# A minibinder against ATP synthase subunit delta

A phenylalanine on one of the target's helices lay at the centre of this site, with leucines, a valine and an isoleucine nearby and charged residues around the edge. The target was ATP synthase subunit delta from Candidatus Magasanikbacteria, possibly just one domain of it.

Target sequence: MRKKRSNKQYASALYEVAEHTKGKHLDAILKKFVEILVRDRRLKKFENVIVEYEKLAQKQAGITALSVYSARSIGKATLERINTAFGGKTAITENIEQELLGGIKIKTDDKILDASLKKQLEILKQKLS

The starting binder, 63 residues long: MSPIDYLIDLLESREDVVERLRRRGRPLTATAVIREMIETGDFSYEDALEVLRRFVERARRRR

Computed backbone of the complex, before any changes:
Amino acid sequence: MRKKRSNKQYASALYEVAEHTKGKHLDAILKKFVEILVRDRRLKKFENVIVEYEKLAQKQAGITALSVYSARSIGKATLERINTAFGGKTAITENIEQELLGGIKIKTDDKILDASLKKQLEILKQKLS
Amino acid sequence: MSPIDYLIDLLESREDVVERLRRRGRPLTATAVIREMIETGDFSYEDALEVLRRFVERARRRR
């Protein structure tokens, strides 16, 4: 039975090896990695592998990746409040979903936060009183 | 901006692909460029290597 590797498995392997490779030898590692993708017939999934690699690199740098969903574009001030609430070091992707009717949904790698920003602020206010 | 959208600047030498997408009324993003190259069989070993160089170099510099 042939074993199938996921895009995440390829990205994890690349990240681990590249992390421990000195700069002058890095190009040889990258060349070998692409050769493996070609051999495994996975070059057509290259875009997906790179997306997974970037997620790992962001996580290692302490950057929290957030997908923010709203019915319409949210303002810069609201984006900054979200960034602060999640530690101040974020990579935010804004997504418009008109079906939401109102409110904001925030998705992280580990969970989905289905609370409106207003509701979260009200809860925080109650805790500080 | 997704990480792939950053790549469109890195792949400026592929103006032919960008113009093809523009002519077809397709979105002009790094994701669309890479996908178009793959679907037409125009995404080579050298293309993948260049993309990797830029992503890995960027990741290592951020730490």

All structures and binding outcomes here came from computational prediction, and none was measured. In each round, a script made one or more swaps in the incumbent, the best binder up to that point.

## Helix 3 and the start of helix 1

In round 1, p.Ile34Ala was predicted to make a poorer binder than the starting design, which stayed the incumbent. The binder's Ile34, on helix 3, had rested against the target's Glu47, and with alanine the complex could not be placed reliably. A methyl group was probably too short to cover the glutamate's nonpolar stem.

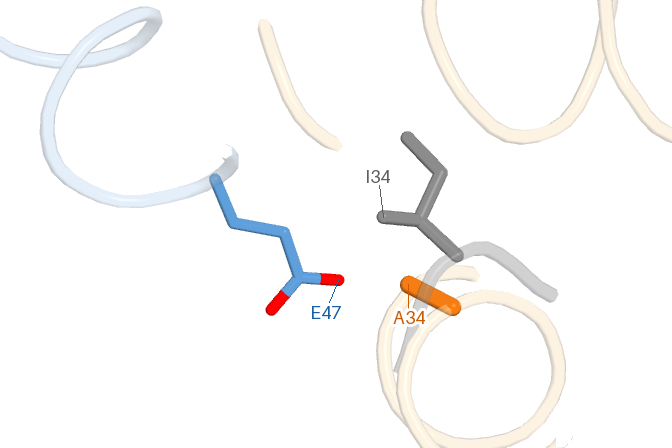
The p.Ile34Ala swap near target Glu47, with the old side chain gray, the new one orange and target residues blue. Throughout, dashed lines are the polar contacts of just the one model drawn; a bond that most other predictions lack is treated as absent in the text.

Computationally, round 2's p.Ile4Met/p.Arg62Lys bound more favorably than the incumbent and replaced it. On binder helix 1, Ile4 had only grazed target Val51, whereas the longer, flexible Met4 reached target Ile50 and Glu54. Binder Leu49 also picked up target Val34, while Lys62 lost the salt bridge that arginine had made with Glu54. The round did not separate the two swaps.

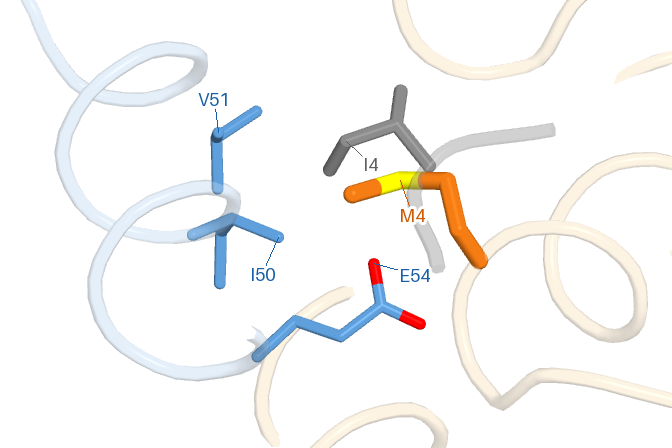
The p.Ile4Met swap beside target Ile50, Val51 and Glu54, with the old binder laid onto the new pose.

Round 3 tried p.Leu28Ile/p.Ile34Val, and the modelled consequence was a loss, so it was dropped. The binder's loop position 28 had no lasting contact either way. Val34, one carbon shorter than isoleucine, let go of target Glu47, and binder Met4 slipped off target Ile50. Insufficient reach at 34 would fit round 1, though the loop swap may have contributed.

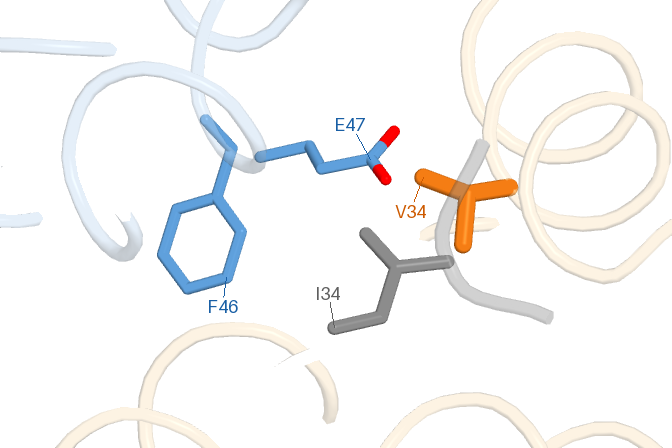
The p.Ile34Val swap with target Phe46 and Glu47.

With p.Ile34Phe/p.Ala48Ile in round 4, the predicted interface was far worse than the incumbent's. No dependable pose emerged. Binder Ala48, on helix 4, had nestled against target Val34 and Phe46, and extra bulk there or beside Glu47 may have pushed the partners apart.

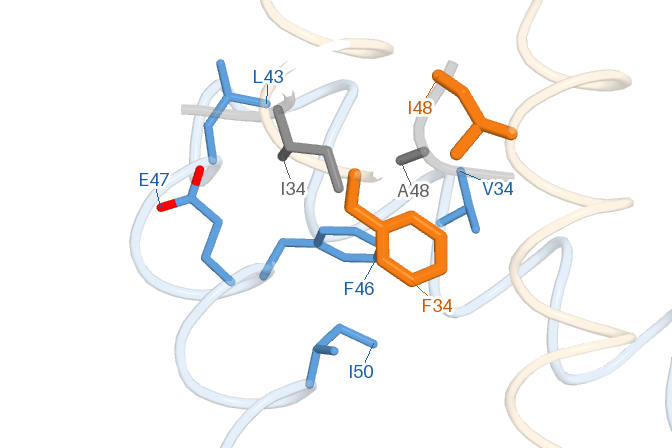
The p.Ile34Phe/p.Ala48Ile swaps among target Val34, Leu43, Phe46, Glu47 and Ile50.

In round 5, p.Met4Ile was expected to weaken binding and was not kept. The binder lost its position 4 contacts with target Ile50 and Glu54, although its Thr31 gained target Val51 and its Arg63 gained target Glu19. This isolated reversal supported methionine as the useful part of round 2.

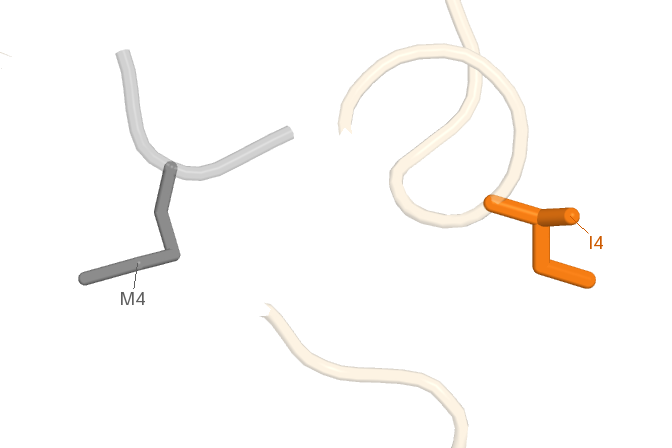
The p.Met4Ile swap, with the old binder laid onto the new pose and no target residue near enough to draw.

## The ends of helix 4 and neighbouring helix 1

The round 6 binder, carrying p.Tyr45Phe/p.Ala59Trp/p.Lys62Arg, compared favorably in the prediction and became the incumbent. Binder Ala59 had scarcely reached target Tyr53, but tryptophan spread across Tyr53, Glu54, Ala57, Gln58 and Ile63. Binder Phe45 kept tyrosine's contacts with target Val34 and Glu35 and added Lys31, while the restored Arg62 merely brushed Ile63. The broad indole ring was the likeliest contributor, though it was not tested alone.

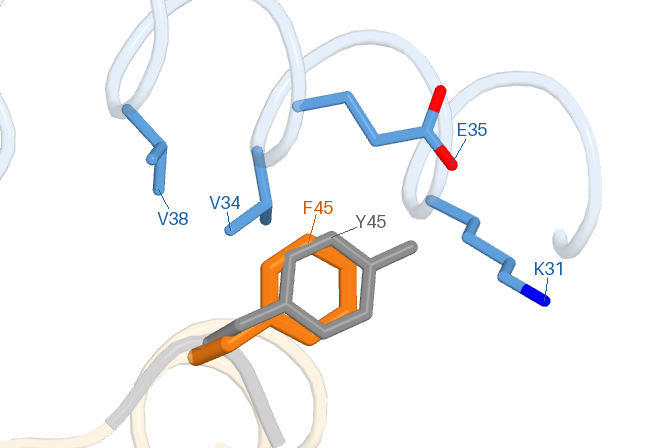
The p.Tyr45Phe swap beside target Lys31, Val34, Glu35 and Val38.

Round 7's p.Met4Phe brought a predicted loss and was set aside. The ring hardly met target Glu54 and missed Ile50, and binder Trp59 lost Glu54 too. Since branched isoleucine had also fallen short, methionine's slender, flexible shape seemed to matter more than hydrophobic bulk.

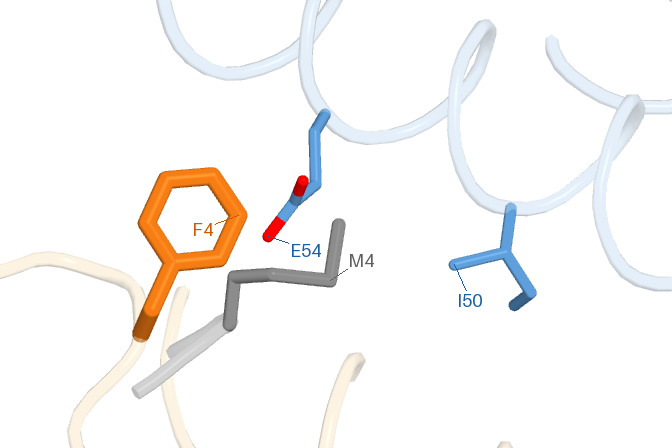
The p.Met4Phe swap with target Ile50 and Glu54.

For p.Trp59Arg/p.Arg63Phe in round 8, the computed interface fell far below the incumbent's. Binder Arg59 kept target Ala57 but otherwise left tryptophan's patch, taking over the Tyr15 hydrogen bond and Glu19 salt bridge that binder Arg63 had made with the target. Phe63 found no lasting partner, and binder Met4 lost target Ile50 and Glu54. Relocating polar contacts apparently could not replace the lost packing.

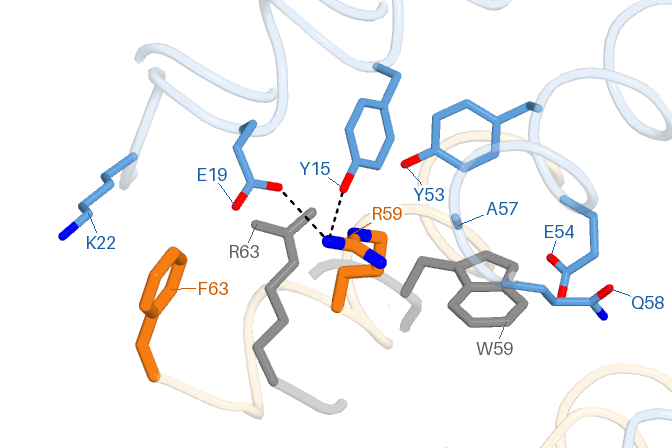
The p.Trp59Arg/p.Arg63Phe swaps near target Tyr15, Glu19, Tyr53, Glu54 and Ala57.

## The hydrophobic centre and the binder's outskirts

In round 9, p.Phe43Asn/p.Leu52Phe/p.Phe55Asp was predicted to leave a far poorer binder, and the incumbent stood. The variant had no trustworthy pose. Binder Phe43, in the loop before helix 4, had covered target Leu43 and Phe46. Binder Leu52 had met target Leu30, Phe33 and Phe46, while binder Phe55 had lain along target Ile50, Tyr53 and Glu54. Polar groups on this greasy surface, crowding at 52, or both could have been responsible.

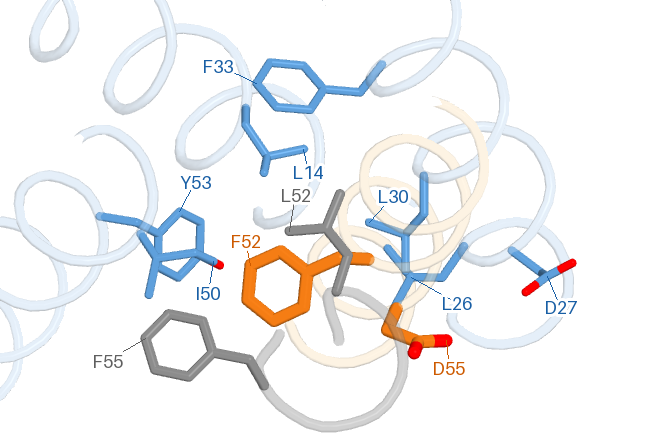
The p.Leu52Phe/p.Phe55Asp swaps near target Leu30, Phe33, Ile50 and Tyr53, with the variant laid onto the earlier pose.

Computationally, round 10's p.Phe43Tyr/p.Leu52Asn/p.Arg53Glu bound far less favorably and was discarded. Its placement was also uncertain. The swaps added a hydroxyl to the ring facing target Phe46, put an amide in leucine's nonpolar niche, and reversed the charge that had paired with target Asp27. Each was a plausible liability.

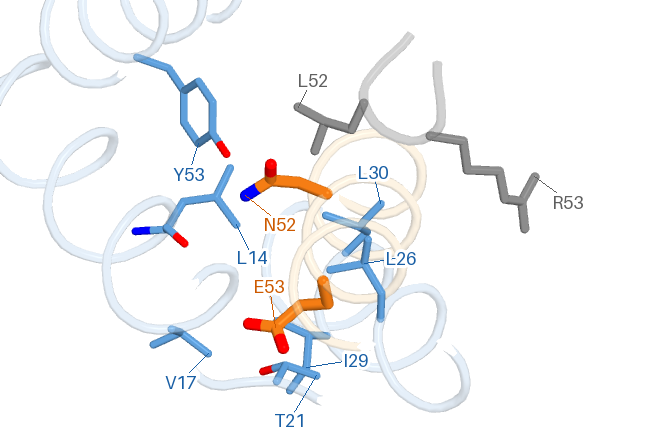
The p.Leu52Asn/p.Arg53Glu swaps near target Leu26, Leu30 and Tyr53, with the variant laid onto the earlier pose.

Round 11 tried p.Ile8Tyr, a modelled gain that was carried forward. Neither side chain at this position on binder helix 1 made lasting contact with the target, so the contacts did not explain the improvement.

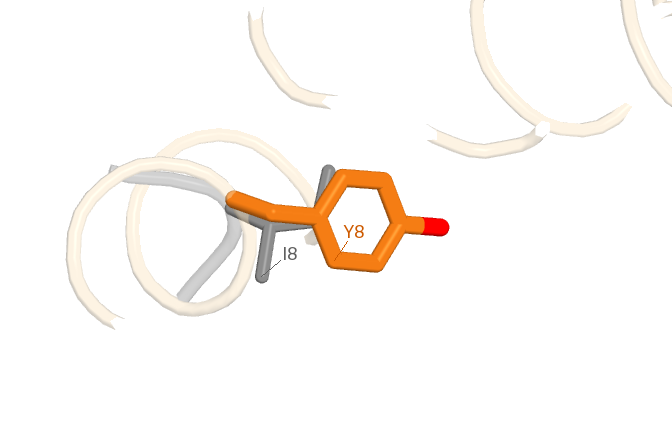
The p.Ile8Tyr swap, with no target residue near enough to draw.

With p.Phe43Ile/p.Ala48Tyr/p.Arg62Glu in round 12, the predicted interface was much worse than the new incumbent's. No reliable arrangement was found. The binder had given up its ring over target Leu43 and Phe46, and tyrosine may have overfilled alanine's space beside target Val34. Binder Arg62 had made only a glancing contact with target Ile63, but its charge reversal could not be ruled out.

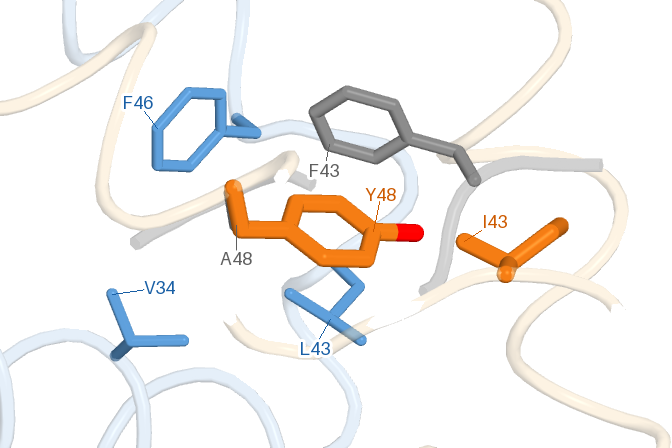
The p.Phe43Ile/p.Ala48Tyr swaps with target Val34, Leu43 and Phe46.

In round 13, p.Arg14Tyr was expected to weaken binding greatly and was rejected. This binder loop position stayed clear of the target before and after, yet binder Met4 lost target Ile50. An indirect effect on the binder's shape was possible, but the contacts left the size of the drop unexplained.

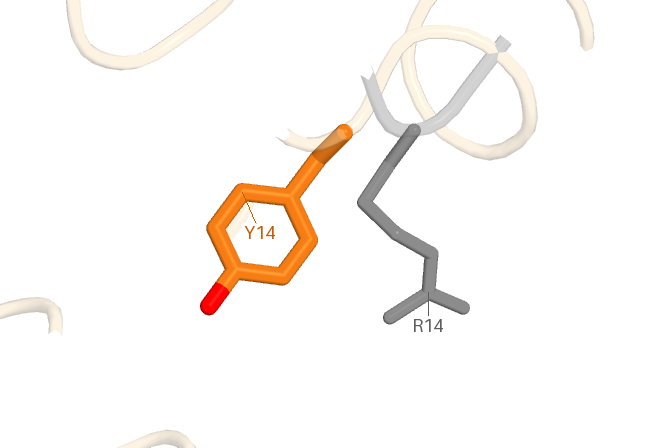
The p.Arg14Tyr swap, with the old binder laid onto the new pose and no target residue near enough to draw.

## The rim and the middle of helix 4

The round 14 binder, carrying p.Met4Ile/p.Ile38Val, compared very unfavorably with the incumbent in the prediction. Binder Ile4 held target Glu54 but not Ile50. Val38, on binder helix 3, still touched target Lys44, while binder Arg60 lost its hydrogen bond to the backbone of target Ala18. The position 4 change echoed round 5, though valine's share was unknown.

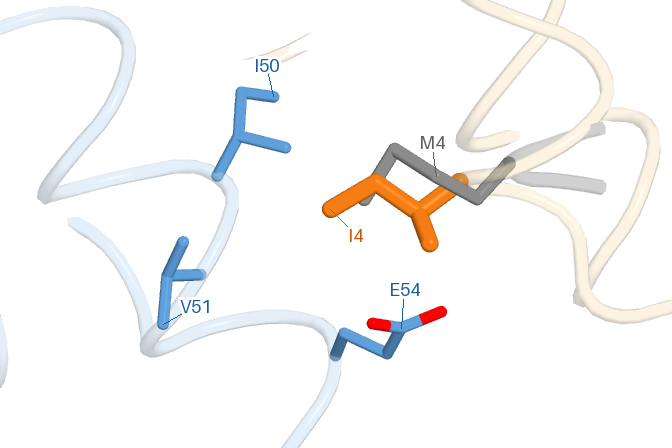
The p.Met4Ile swap with target Ile50, Val51 and Glu54.

Round 15's p.Met4Ile/p.Phe45Leu brought a large computed loss and was dropped. Binder Ile4 touched target Glu54 and made a backbone hydrogen bond to it, but again missed Ile50. The smaller Leu45 kept target Val34 without Glu35, and binder Leu52 lost target Leu30. Both ends of the interface appeared less well covered.

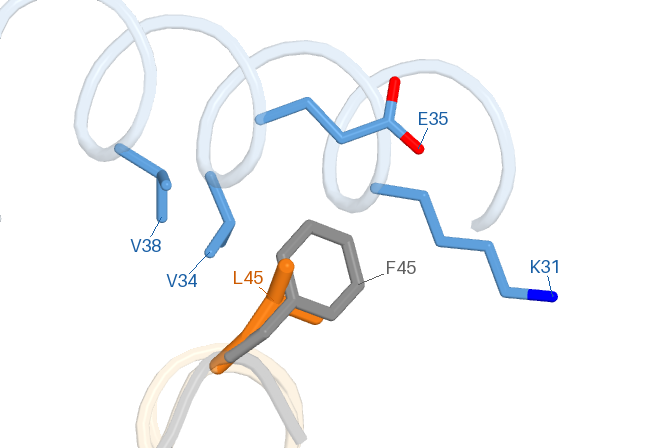
The p.Phe45Leu swap beside target Lys31, Val34, Glu35 and Val38.

For p.Phe43Met/p.Phe45Leu/p.Ala48Asn in round 16, the modelled interface was far inferior to the incumbent's. The binder could not be positioned with confidence. It had lost the aromatic rings facing target Leu43, Phe46 and Val34, and a larger, polar amide had replaced the snug Ala48. Any of these could have disturbed the fit.

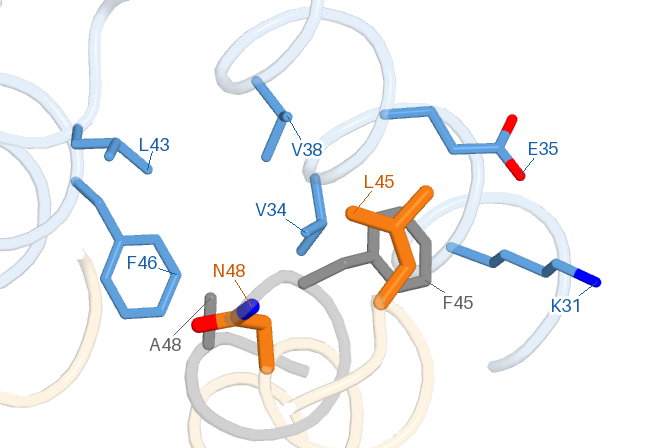
The p.Phe45Leu/p.Ala48Asn swaps around target Val34, Glu35, Leu43 and Phe46.

In round 17, p.Val51Tyr/p.Leu52Ile/p.Phe55Tyr was predicted to make a much poorer binder and was not kept. Binder Tyr51 retained target Phe46 but lost Ile50, and Tyr55 retained Ile50 but lost Tyr53 and Glu54. Binder Ile52 traded target Leu30 for Leu14 and Ile50, while binder Met4 lost its hold altogether. Even these chemically modest changes at 52 and 55, alongside added bulk at 51, seemed to shift the docking.

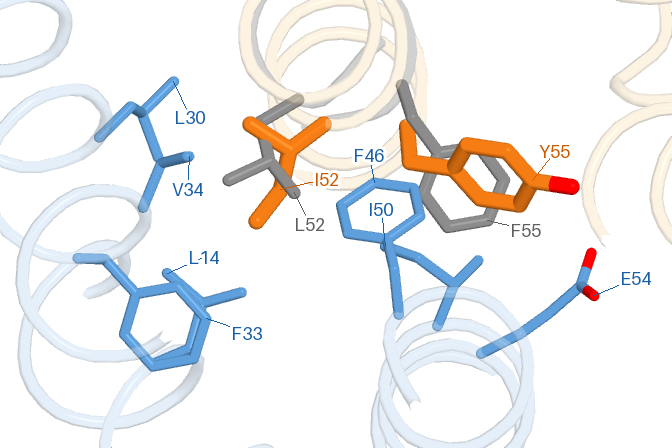
The p.Leu52Ile/p.Phe55Tyr swaps among target Leu14, Leu30, Phe33, Phe46, Ile50 and Glu54.

## What the target wants

The best design came from round 11 and differed from the start by p.Ile4Met/p.Ile8Tyr/p.Tyr45Phe/p.Ala59Trp. It was predicted to bind far better than the starting design, with a confidently modelled interface.

Final sequence: MSPMDYLYDLLESREDVVERLRRRGRPLTATAVIREMIETGDFSFEDALEVLRRFVERWRRRR

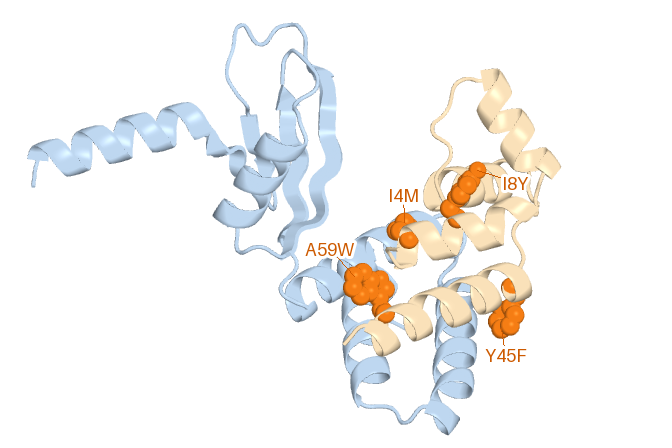
The final complex, with the target pale blue, the binder pale orange and side chains that differ from the start as orange spheres.

The predictions favored a closely fitted, nonpolar helix 4 over the target's Leu30, Phe33, Val34, Phe46 and Ile50. On the binder, that meant a small Ala48, aliphatic Leu49, Val51 and Leu52, and aromatic Phe45 and Phe55, with Phe43 in the preceding loop and a broad Trp59 over target Tyr53 and Ala57. This evidence came from combined swaps or retained contacts, so individual preferences remained tentative.

Single swaps supported a flexible Met4 on the binder reaching target Ile50 and Glu54, Ile34 against target Glu47, and, for unclear reasons, Tyr8 and Arg14. At the rim, the favored design kept binder Arg53 paired with target Asp27 and binder Arg60 bonded to the backbone of target Ala18 and Thr21. The predictions argued against bulk at binder position 48, polar groups in the hydrophobic centre, shortening position 34, and branched or aromatic replacements for Met4.